# Recognition of a [2Fe-2S] ferredoxin domain by a minibinder

The target is a [2Fe-2S] ferredoxin domain-containing protein from Bacillota, and the sequence shown may be a single domain of it.

Target sequence: MVTIWVCVGSSCFLRGAPDVIKAFEEEIERRAPRQVELKGTFCQDLCTMGVTVRIESKVFTAVKPDDVPRLFEEEVVPLIEGGCGRSCGGSLGDS

Starting minibinder, 66 residues: SPPVEEKEPKEAKDKEDALRIMQEIVDEAEKEGKKPKGVEFDKKGGIKVYIQDGDKLIIYKIKYNN

This is the structural model for those sequences.
């Protein structure tokens, strides 16, 4: 399970966090609805340049909705495919 | 474990309205010196907002259709 954290603090909200959330939800539904989850977090007040997003251990700043498809392809999909390598062969009966 | 207060769900017209209500909850909590802890999104049309008020955890719920 890959978790994407979008900052929803007041500063990030004013800079477009709702639009980034919507963009990520659309990508998740289309590509990996059961392998990726989206949550809200509260970043430090250093998010003055745009929306902060965290994908597992990596932090991305100034993320715009237009960046989301590329960011998902470049940073999320490899974690699903690469991380899946450890569990793919052991994909037990699902729940 | 600290006490938990769950608020009655707030109703929103759609997801955009729910996100706006979420922002109002967070903004007010920050102005009052409370600590927003996290947000969970429910695929069935809900948002949970977790606010720490001293030793108490307050859970706001927002429901929307679709």
């Amino acid at each position: 399970m890959v978790t994407i954290w979008v900052c929803v603090g007041s500063s990030c909200f004013l800079r477009g966090a709702p639009d980034v959330i919507k963009a990520f939800e659309e990508e998740i539904e289309r590509r990996a609805p059961r392998q990726v989850e989206l949550k809200g977090t509260f970043c430090q007040d250093l998010c003055t340049m745009g929306v902060t997003v965290r994908i597992e251990s990596k932090v991305f700043t100034a993320v715009k909705p237009d960046d989301v498809p590329r960011l998902f392809e470049e940073e999320v999909v490899p974690l699903i495919e690469g991380g899946c390598g450890r569990s793919c062969g052991g994909s037990l009966g699902d729940s | 474990s600290p006490p938990v207060e769950e608020k009655e769900p707030k109703e929103a017209k759609d997801k955009e309205d729910a996100l706006r209500i979420m922002q109002e909850i967070v903004d007010e909590a920050e102005k009052e010196g409370k600590k927003p802890k996290g947000v969970e999104f429910d695929k069935k049309g809900g948002i949970k907002v977790y606010i720490q008020d001293g030793d108490k955890l307050i859970i706001y719920k927002i429901k929307y259709n679709n």

The site on the target combines helical residues (Phe13, Pro18, Ile21, Glu25), a strand running through Leu38, Lys39 and Gly40, and the loop residues Val8 and Phe42. The binder meets it with its first helix and third strand. All structures and binding outcomes here are computer predictions, not measurements.

Each design is made from, and compared with, the best so far, called the parent. Swaps are always in the binder.

## 1. Glu30→Tyr and Phe41→Tyr

Together, Glu30→Tyr and Phe41→Tyr are predicted to be damaging. In the parent, helix residue Glu30 hydrogen-bonds to target Ser10, while Phe41, on the strand, rests against target Ile21 and Lys39. The new design cannot be placed reliably on the target, so its contacts are unknown and neither swap can be singled out.

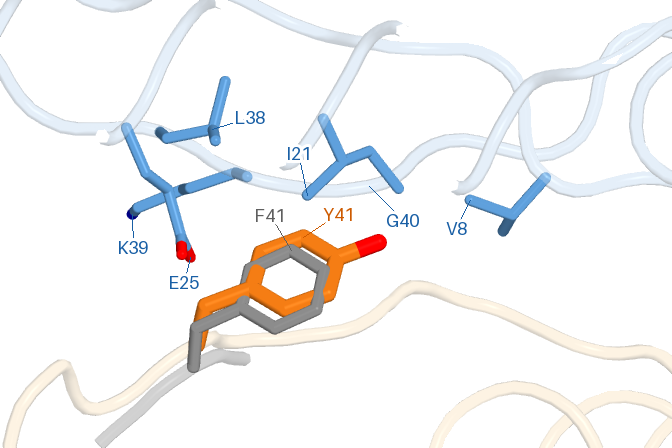
Phe41→Tyr near target Ile21, Leu38 and Lys39, with the old side chain gray, the new one orange and target residues blue. Here and below, any dashes link polar atoms that lie close in one sampled model; the text counts only contacts that most of the models share.

## 2. Met22→Ile and Pro36→Phe

Computed binding goes down with Met22→Ile and Pro36→Phe. The parent's Met22 reaches from the helix to target Val8 and Phe13, and its Pro36, on the strand, lies against target Phe42. Isoleucine is shorter and more branched than methionine, and phenylalanine is much bulkier than proline. Either could spoil the fit, but the modelled complex is too uncertain to tell.

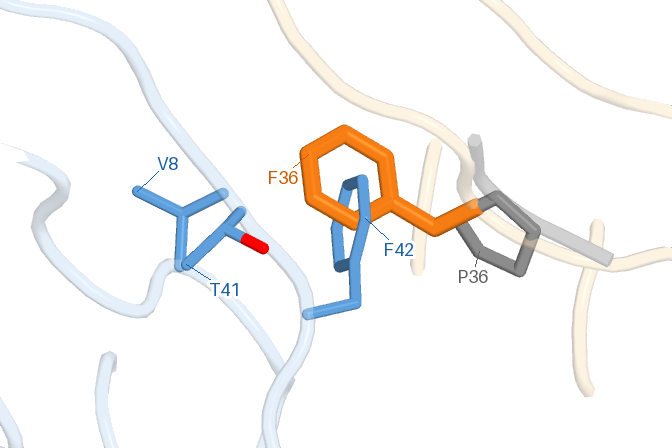
Pro36→Phe near target Val8, Thr41 and Phe42, with the variant laid onto the parent's pose.

## 3. Glu30→Leu

Glu30→Leu is predicted to be tolerated, with little change in binding. The hydrogen bond to target Ser10 disappears, and leucine finds no lasting contact in its place. That bond seems to be worth little, perhaps because water serves both partners about as well. The parent keeps its glutamate.

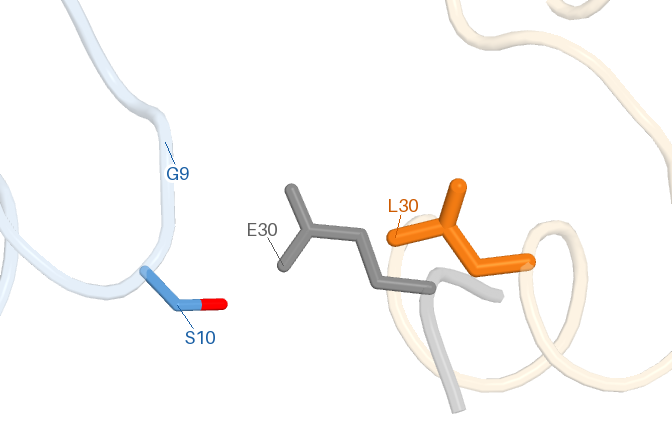
Glu30→Leu beside target Gly9 and Ser10.

## 4. Asp27→Ser and Pro36→Ala

Asp27→Ser with Pro36→Ala leaves computed binding about level. On the helix, Asp27 only grazes target Ser10, and serine makes no consistent contact. Alanine still meets target Phe42, as proline does, and binder Gln23 gains a hydrogen bond to the backbone of target Val8. A small nonpolar group appears adequate at position 36, at least in this pairing. Neither swap is kept.

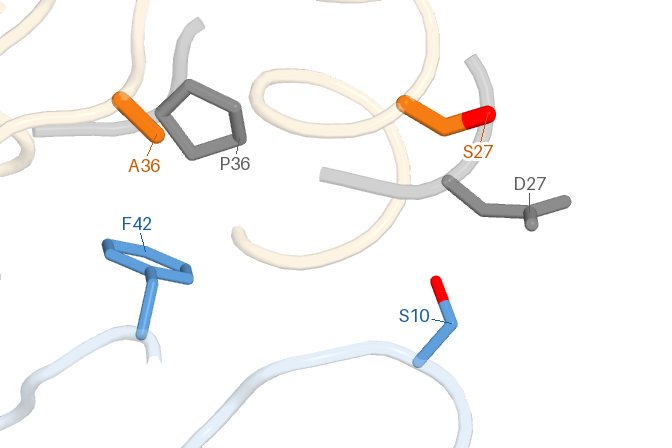
Pro36→Ala and Asp27→Ser, shown with target Ser10 and Phe42.

## 5. Gln23→Tyr

Gln23→Tyr is expected to hurt binding. The parent's glutamine extends from the helix to lie against target Phe13. An aromatic neighbor might seem to invite another ring, yet the tyrosine design has no dependable docked structure. A broad, rigid ring may fit less readily here than a slender, flexible chain.

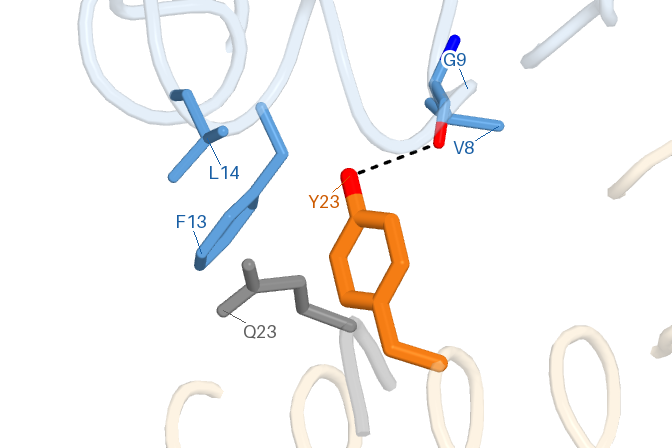
Gln23→Tyr near target Val8, Gly9, Phe13 and Leu14.

## 6. Phe41→Leu

With Phe41→Leu alone, computed binding goes down. Phenylalanine covers target Ile21 and Lys39, whereas the leucine design is too poorly placed to assign contacts. Since both side chains are hydrophobic, the loss suggests that the ring's size and flat shape also matter.

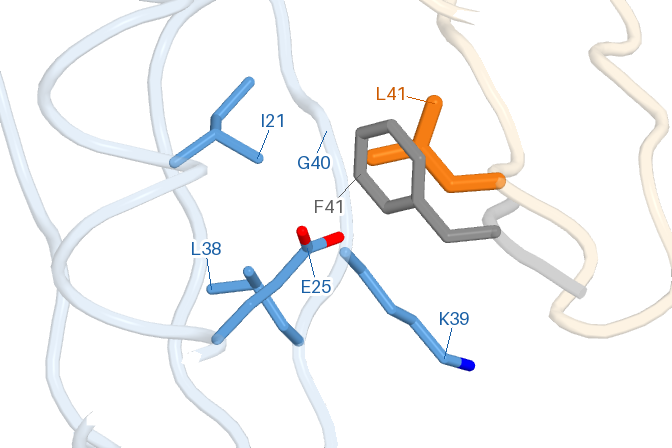
Phe41→Leu among target Ile21, Glu25, Leu38, Lys39 and Gly40.

## 7. Gln23→Lys

The swap Gln23→Lys is predicted to be neutral. Lysine lies against target Phe13 just as glutamine does, probably through its methylene groups. A flexible chain thus seems acceptable, while a positive charge alone brings no evident benefit. The parent is unchanged.

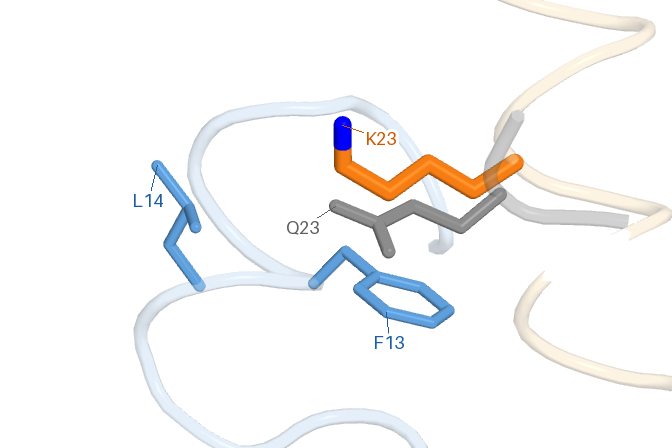
Gln23→Lys beside target Phe13 and Leu14.

## 8. Pro36→Leu and Phe41→Trp

Pro36→Leu and Phe41→Trp are together predicted to be severely damaging. Both enlarge strand residues already in contact with the target: Pro36 with Phe42, and Phe41 with Ile21 and Lys39. Crowding is a plausible cause, but no credible arrangement emerges to show it, and the cost cannot be divided between the swaps.

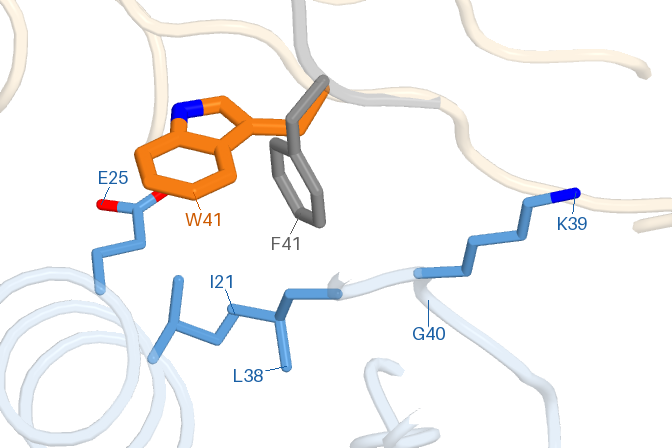
Phe41→Trp near target Ile21, Leu38 and Lys39, with the variant laid onto the parent's pose.

## 9. Gly38→Tyr

Gly38→Tyr is predicted to be advantageous. Lacking a side chain, this strand glycine only brushes target Gly40 and Phe42. Tyrosine reaches Trp5, on a target strand, and lays its ring against it. The gain probably comes from burying additional aromatic surface, and tyrosine also generally suits a β-strand better than glycine does. This design becomes the parent.

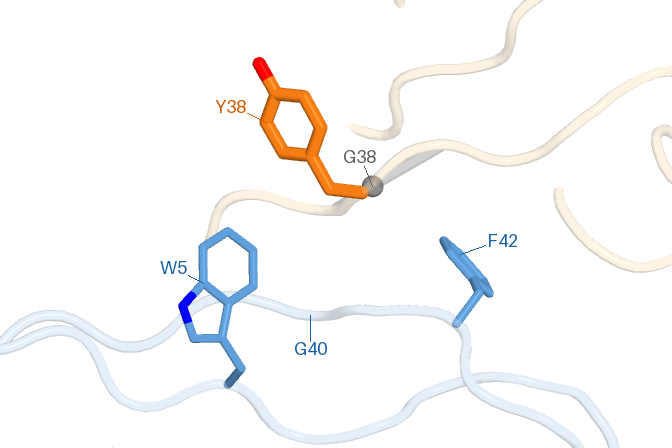
Gly38→Tyr with target Trp5, Gly40 and Phe42.

## 10. Val39→Gln and Glu40→Ala

Computed binding falls steeply with Val39→Gln and Glu40→Ala. In the parent's strand, Val39 makes a main-chain hydrogen bond with target Gly40 and nestles against that glycine and Phe42, while Glu40 forms a salt bridge with target Lys39. The design replaces a compact, strand-favoring hydrophobe with a polar chain and also removes the charge. Its position on the target is unresolved, and either swap could be responsible.

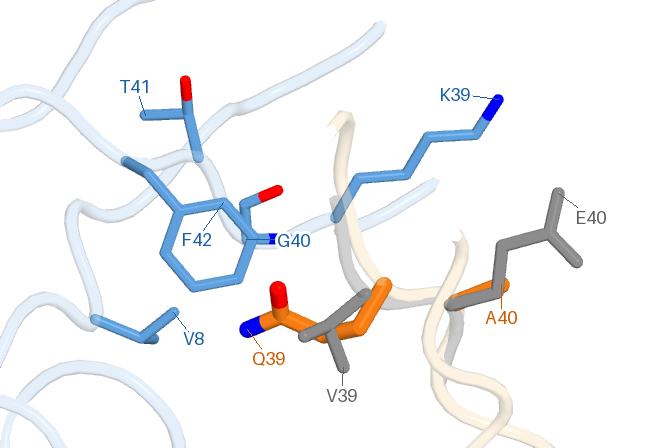
Val39→Gln and Glu40→Ala near target Val8, Lys39, Gly40 and Phe42.

## 11. Met22→Phe and Phe41→Val

Combining Met22→Phe with Phe41→Val is expected to hurt badly. A rigid ring replaces the pliable methionine against target Val8 and Phe13. A short valine replaces the ring that, in this parent, touches target Ile21, Leu38 and Lys39. No trustworthy complex results. The loss agrees with design 6, where shrinking Phe41 is costly, though the helix swap may contribute too.

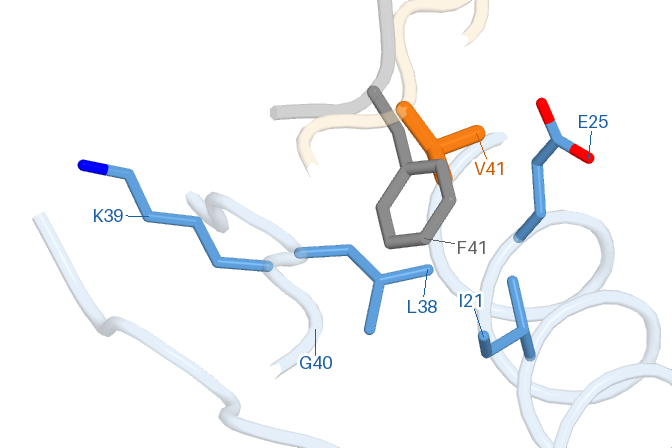
Phe41→Val near target Ile21, Leu38 and Lys39.

## 12. Glu16→Trp and Pro36→Trp

Glu16→Trp with Pro36→Trp is predicted to be damaging. Glu16, on the helix, has no persistent target contact, whereas Trp16 touches target Pro18 and Lys22. Trp36 keeps the contact with target Phe42 and adds Val8 and Thr41. Meanwhile, binder Val39 loses touch with Phe42. The large rings may disturb the seating of the strand, so that added contacts do not amount to a better fit.

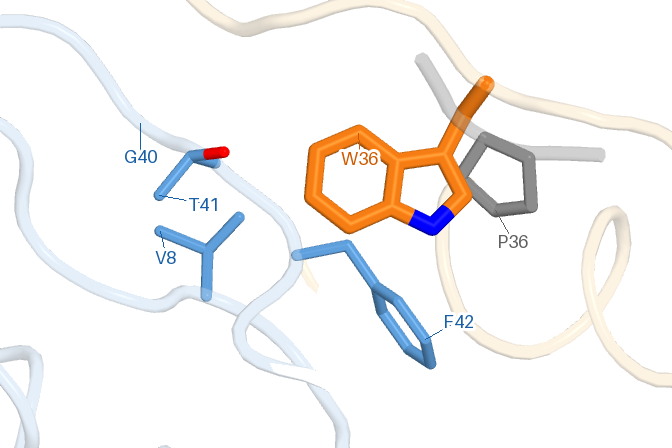
Pro36→Trp near target Val8, Gly40, Thr41 and Phe42.

## 13. Phe41→Tyr

Made on its own, Phe41→Tyr lowers computed binding. The ring still meets target Leu38 and Lys39, but it trades its contact with Ile21 for one with Gly40. The added hydroxyl probably sits poorly by the nonpolar isoleucine and shifts the ring. This swap could account for the loss in design 1, although the parent there is different.

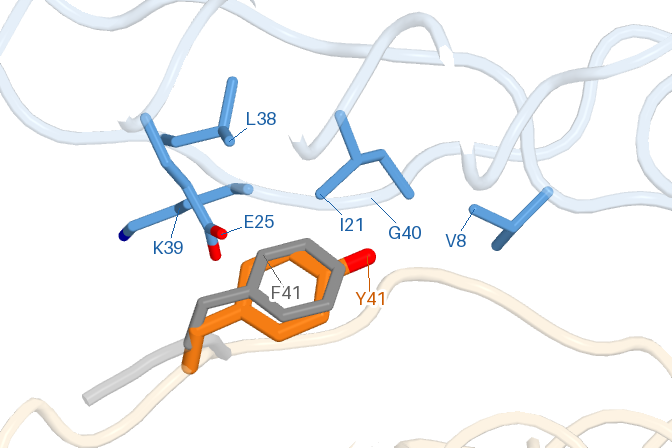
Phe41→Tyr with target Ile21, Leu38, Lys39 and Gly40.

## 14. Gln23→Arg

Gln23→Arg is expected to help. In the current parent, glutamine hydrogen-bonds to target Ser10 and leans on Phe13. Arginine stays against both residues but makes its hydrogen bond to the backbone of target Val8. Given the neutral result for lysine on the earlier parent, the benefit likely reflects the reach and hydrogen-bonding geometry of the guanidinium group more than its charge. Arg23 is carried forward.

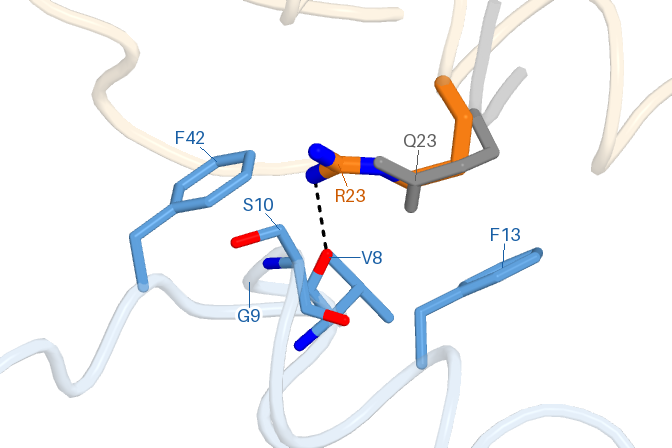
Gln23→Arg with target Val8, Ser10 and Phe13.

## 15. Glu16→Asp and Glu40→Thr

Computed binding goes up with Glu16→Asp and Glu40→Thr. Aspartate forms a salt bridge with target Lys22, where the longer glutamate has no stable partner. Threonine gives up the salt bridge to target Lys39 but remains in contact with that residue, and its branched side chain is well suited to a strand. Either swap or both may supply the gain, and both pass into the new parent.

The bridge to Lys39 is evidently dispensable in this pairing, which casts suspicion on Val39→Gln in design 10 without proving it responsible.

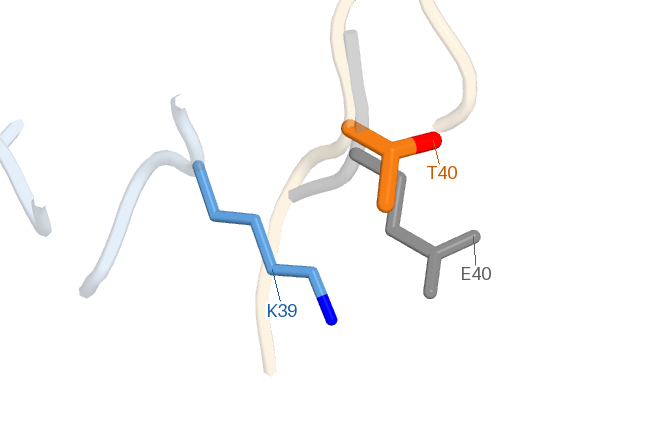
Glu40→Thr beside target Lys39.

## 16. Asp42→Asn

Asp42→Asn is predicted to be tolerated, with no clear gain or loss. Neither side chain at this strand position holds a contact with the target, which probably explains why removing the charge matters so little. The parent retains aspartate.

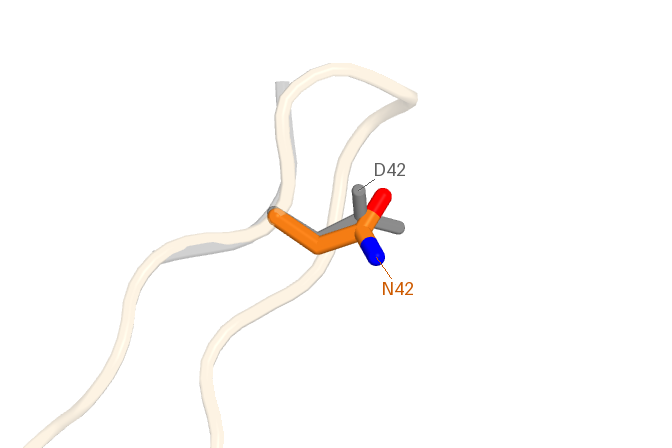
Asp42→Asn, with no target residue close enough to be drawn.

## 17. Lys15→Met

Lys15→Met is expected to hurt binding. The helix lysine lies along target Lys22 and Glu25 and forms a salt bridge with the glutamate. Methionine, of similar shape but uncharged, preserves the packing and loses the bridge. The comparison suggests that this charge pair makes a real contribution.

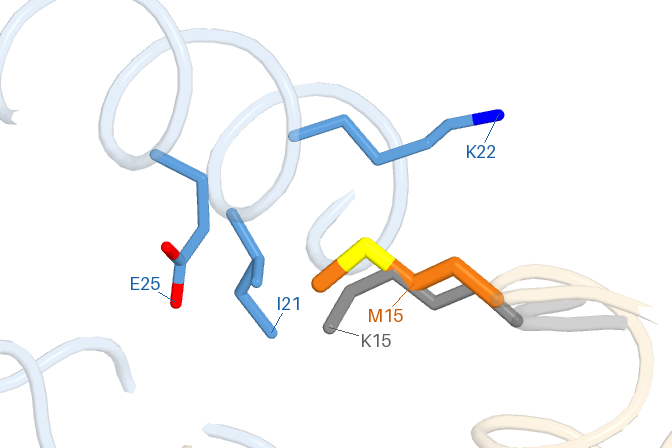
Lys15→Met near target Ile21, Lys22 and Glu25.

## 18. Tyr38→Leu

Under Tyr38→Leu, computed binding goes down. Leucine still touches target Trp5, so the contacts alone do not explain the loss. A flat aromatic face may match the indole better than a branched aliphatic chain does. Tyr38 stays.

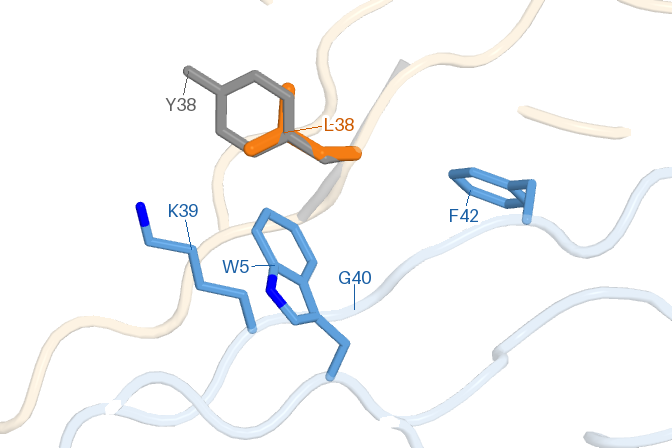
Tyr38→Leu with target Trp5, Lys39, Gly40 and Phe42.

## The resulting complex

Design 15 is the best overall, carrying Glu16→Asp, Gln23→Arg, Gly38→Tyr and Glu40→Thr. Its predicted binding is far better than that of the starting design, and its interface is modelled with confidence.

Final sequence: SPPVEEKEPKEAKDKDDALRIMREIVDEAEKEGKKPKYVTFDKKGGIKVYIQDGDKLIIYKIKYNN

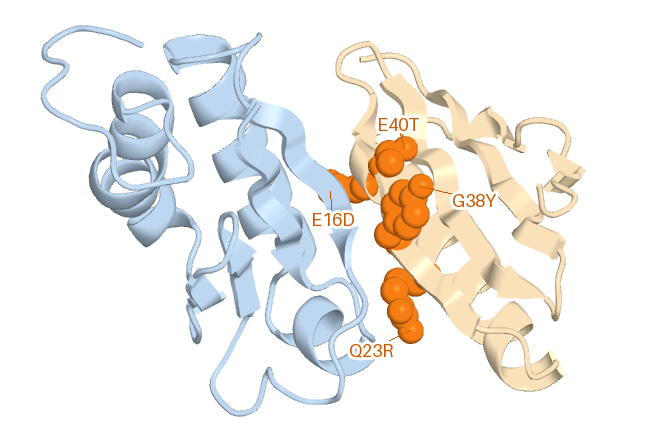
The final complex, with the target pale blue, the binder pale orange and the side chains that differ from the start as orange spheres.

## What the target asks of a binder

Along the binder's strand, the predictions favor an aromatic ring at position 38, where tyrosine meets target Trp5, and phenylalanine at 41, against target Ile21, Leu38 and Lys39. Between them, Val39 pairs its backbone with target Gly40 and touches Phe42. Position 36 appears to suit a small residue, proline or alanine, beside that same phenylalanine.

On the helix, they favor arginine at 23 to reach the backbone of target Val8, and lysine at 15 to pair with target Glu25. Asp16, opposite target Lys22, is favored jointly with Thr40 on the strand. The binder's Leu19, Met22 and Val26 cover the nonpolar surface formed by target Val8, Phe13, Pro18 and Phe42, and its Lys43 hydrogen-bonds to the backbone of target Pro33, though no design tests these individually. Binder positions 27, 30 and 42 appear permissive toward the swaps that leave computed binding level.

The predictions argue against tyrosine at 23, leucine at 38, loss of the charge at 15, and even conservative replacements of Phe41. Bulk at 36 and changes to Met22 or Val39 also call for caution, although that evidence comes only from paired swaps.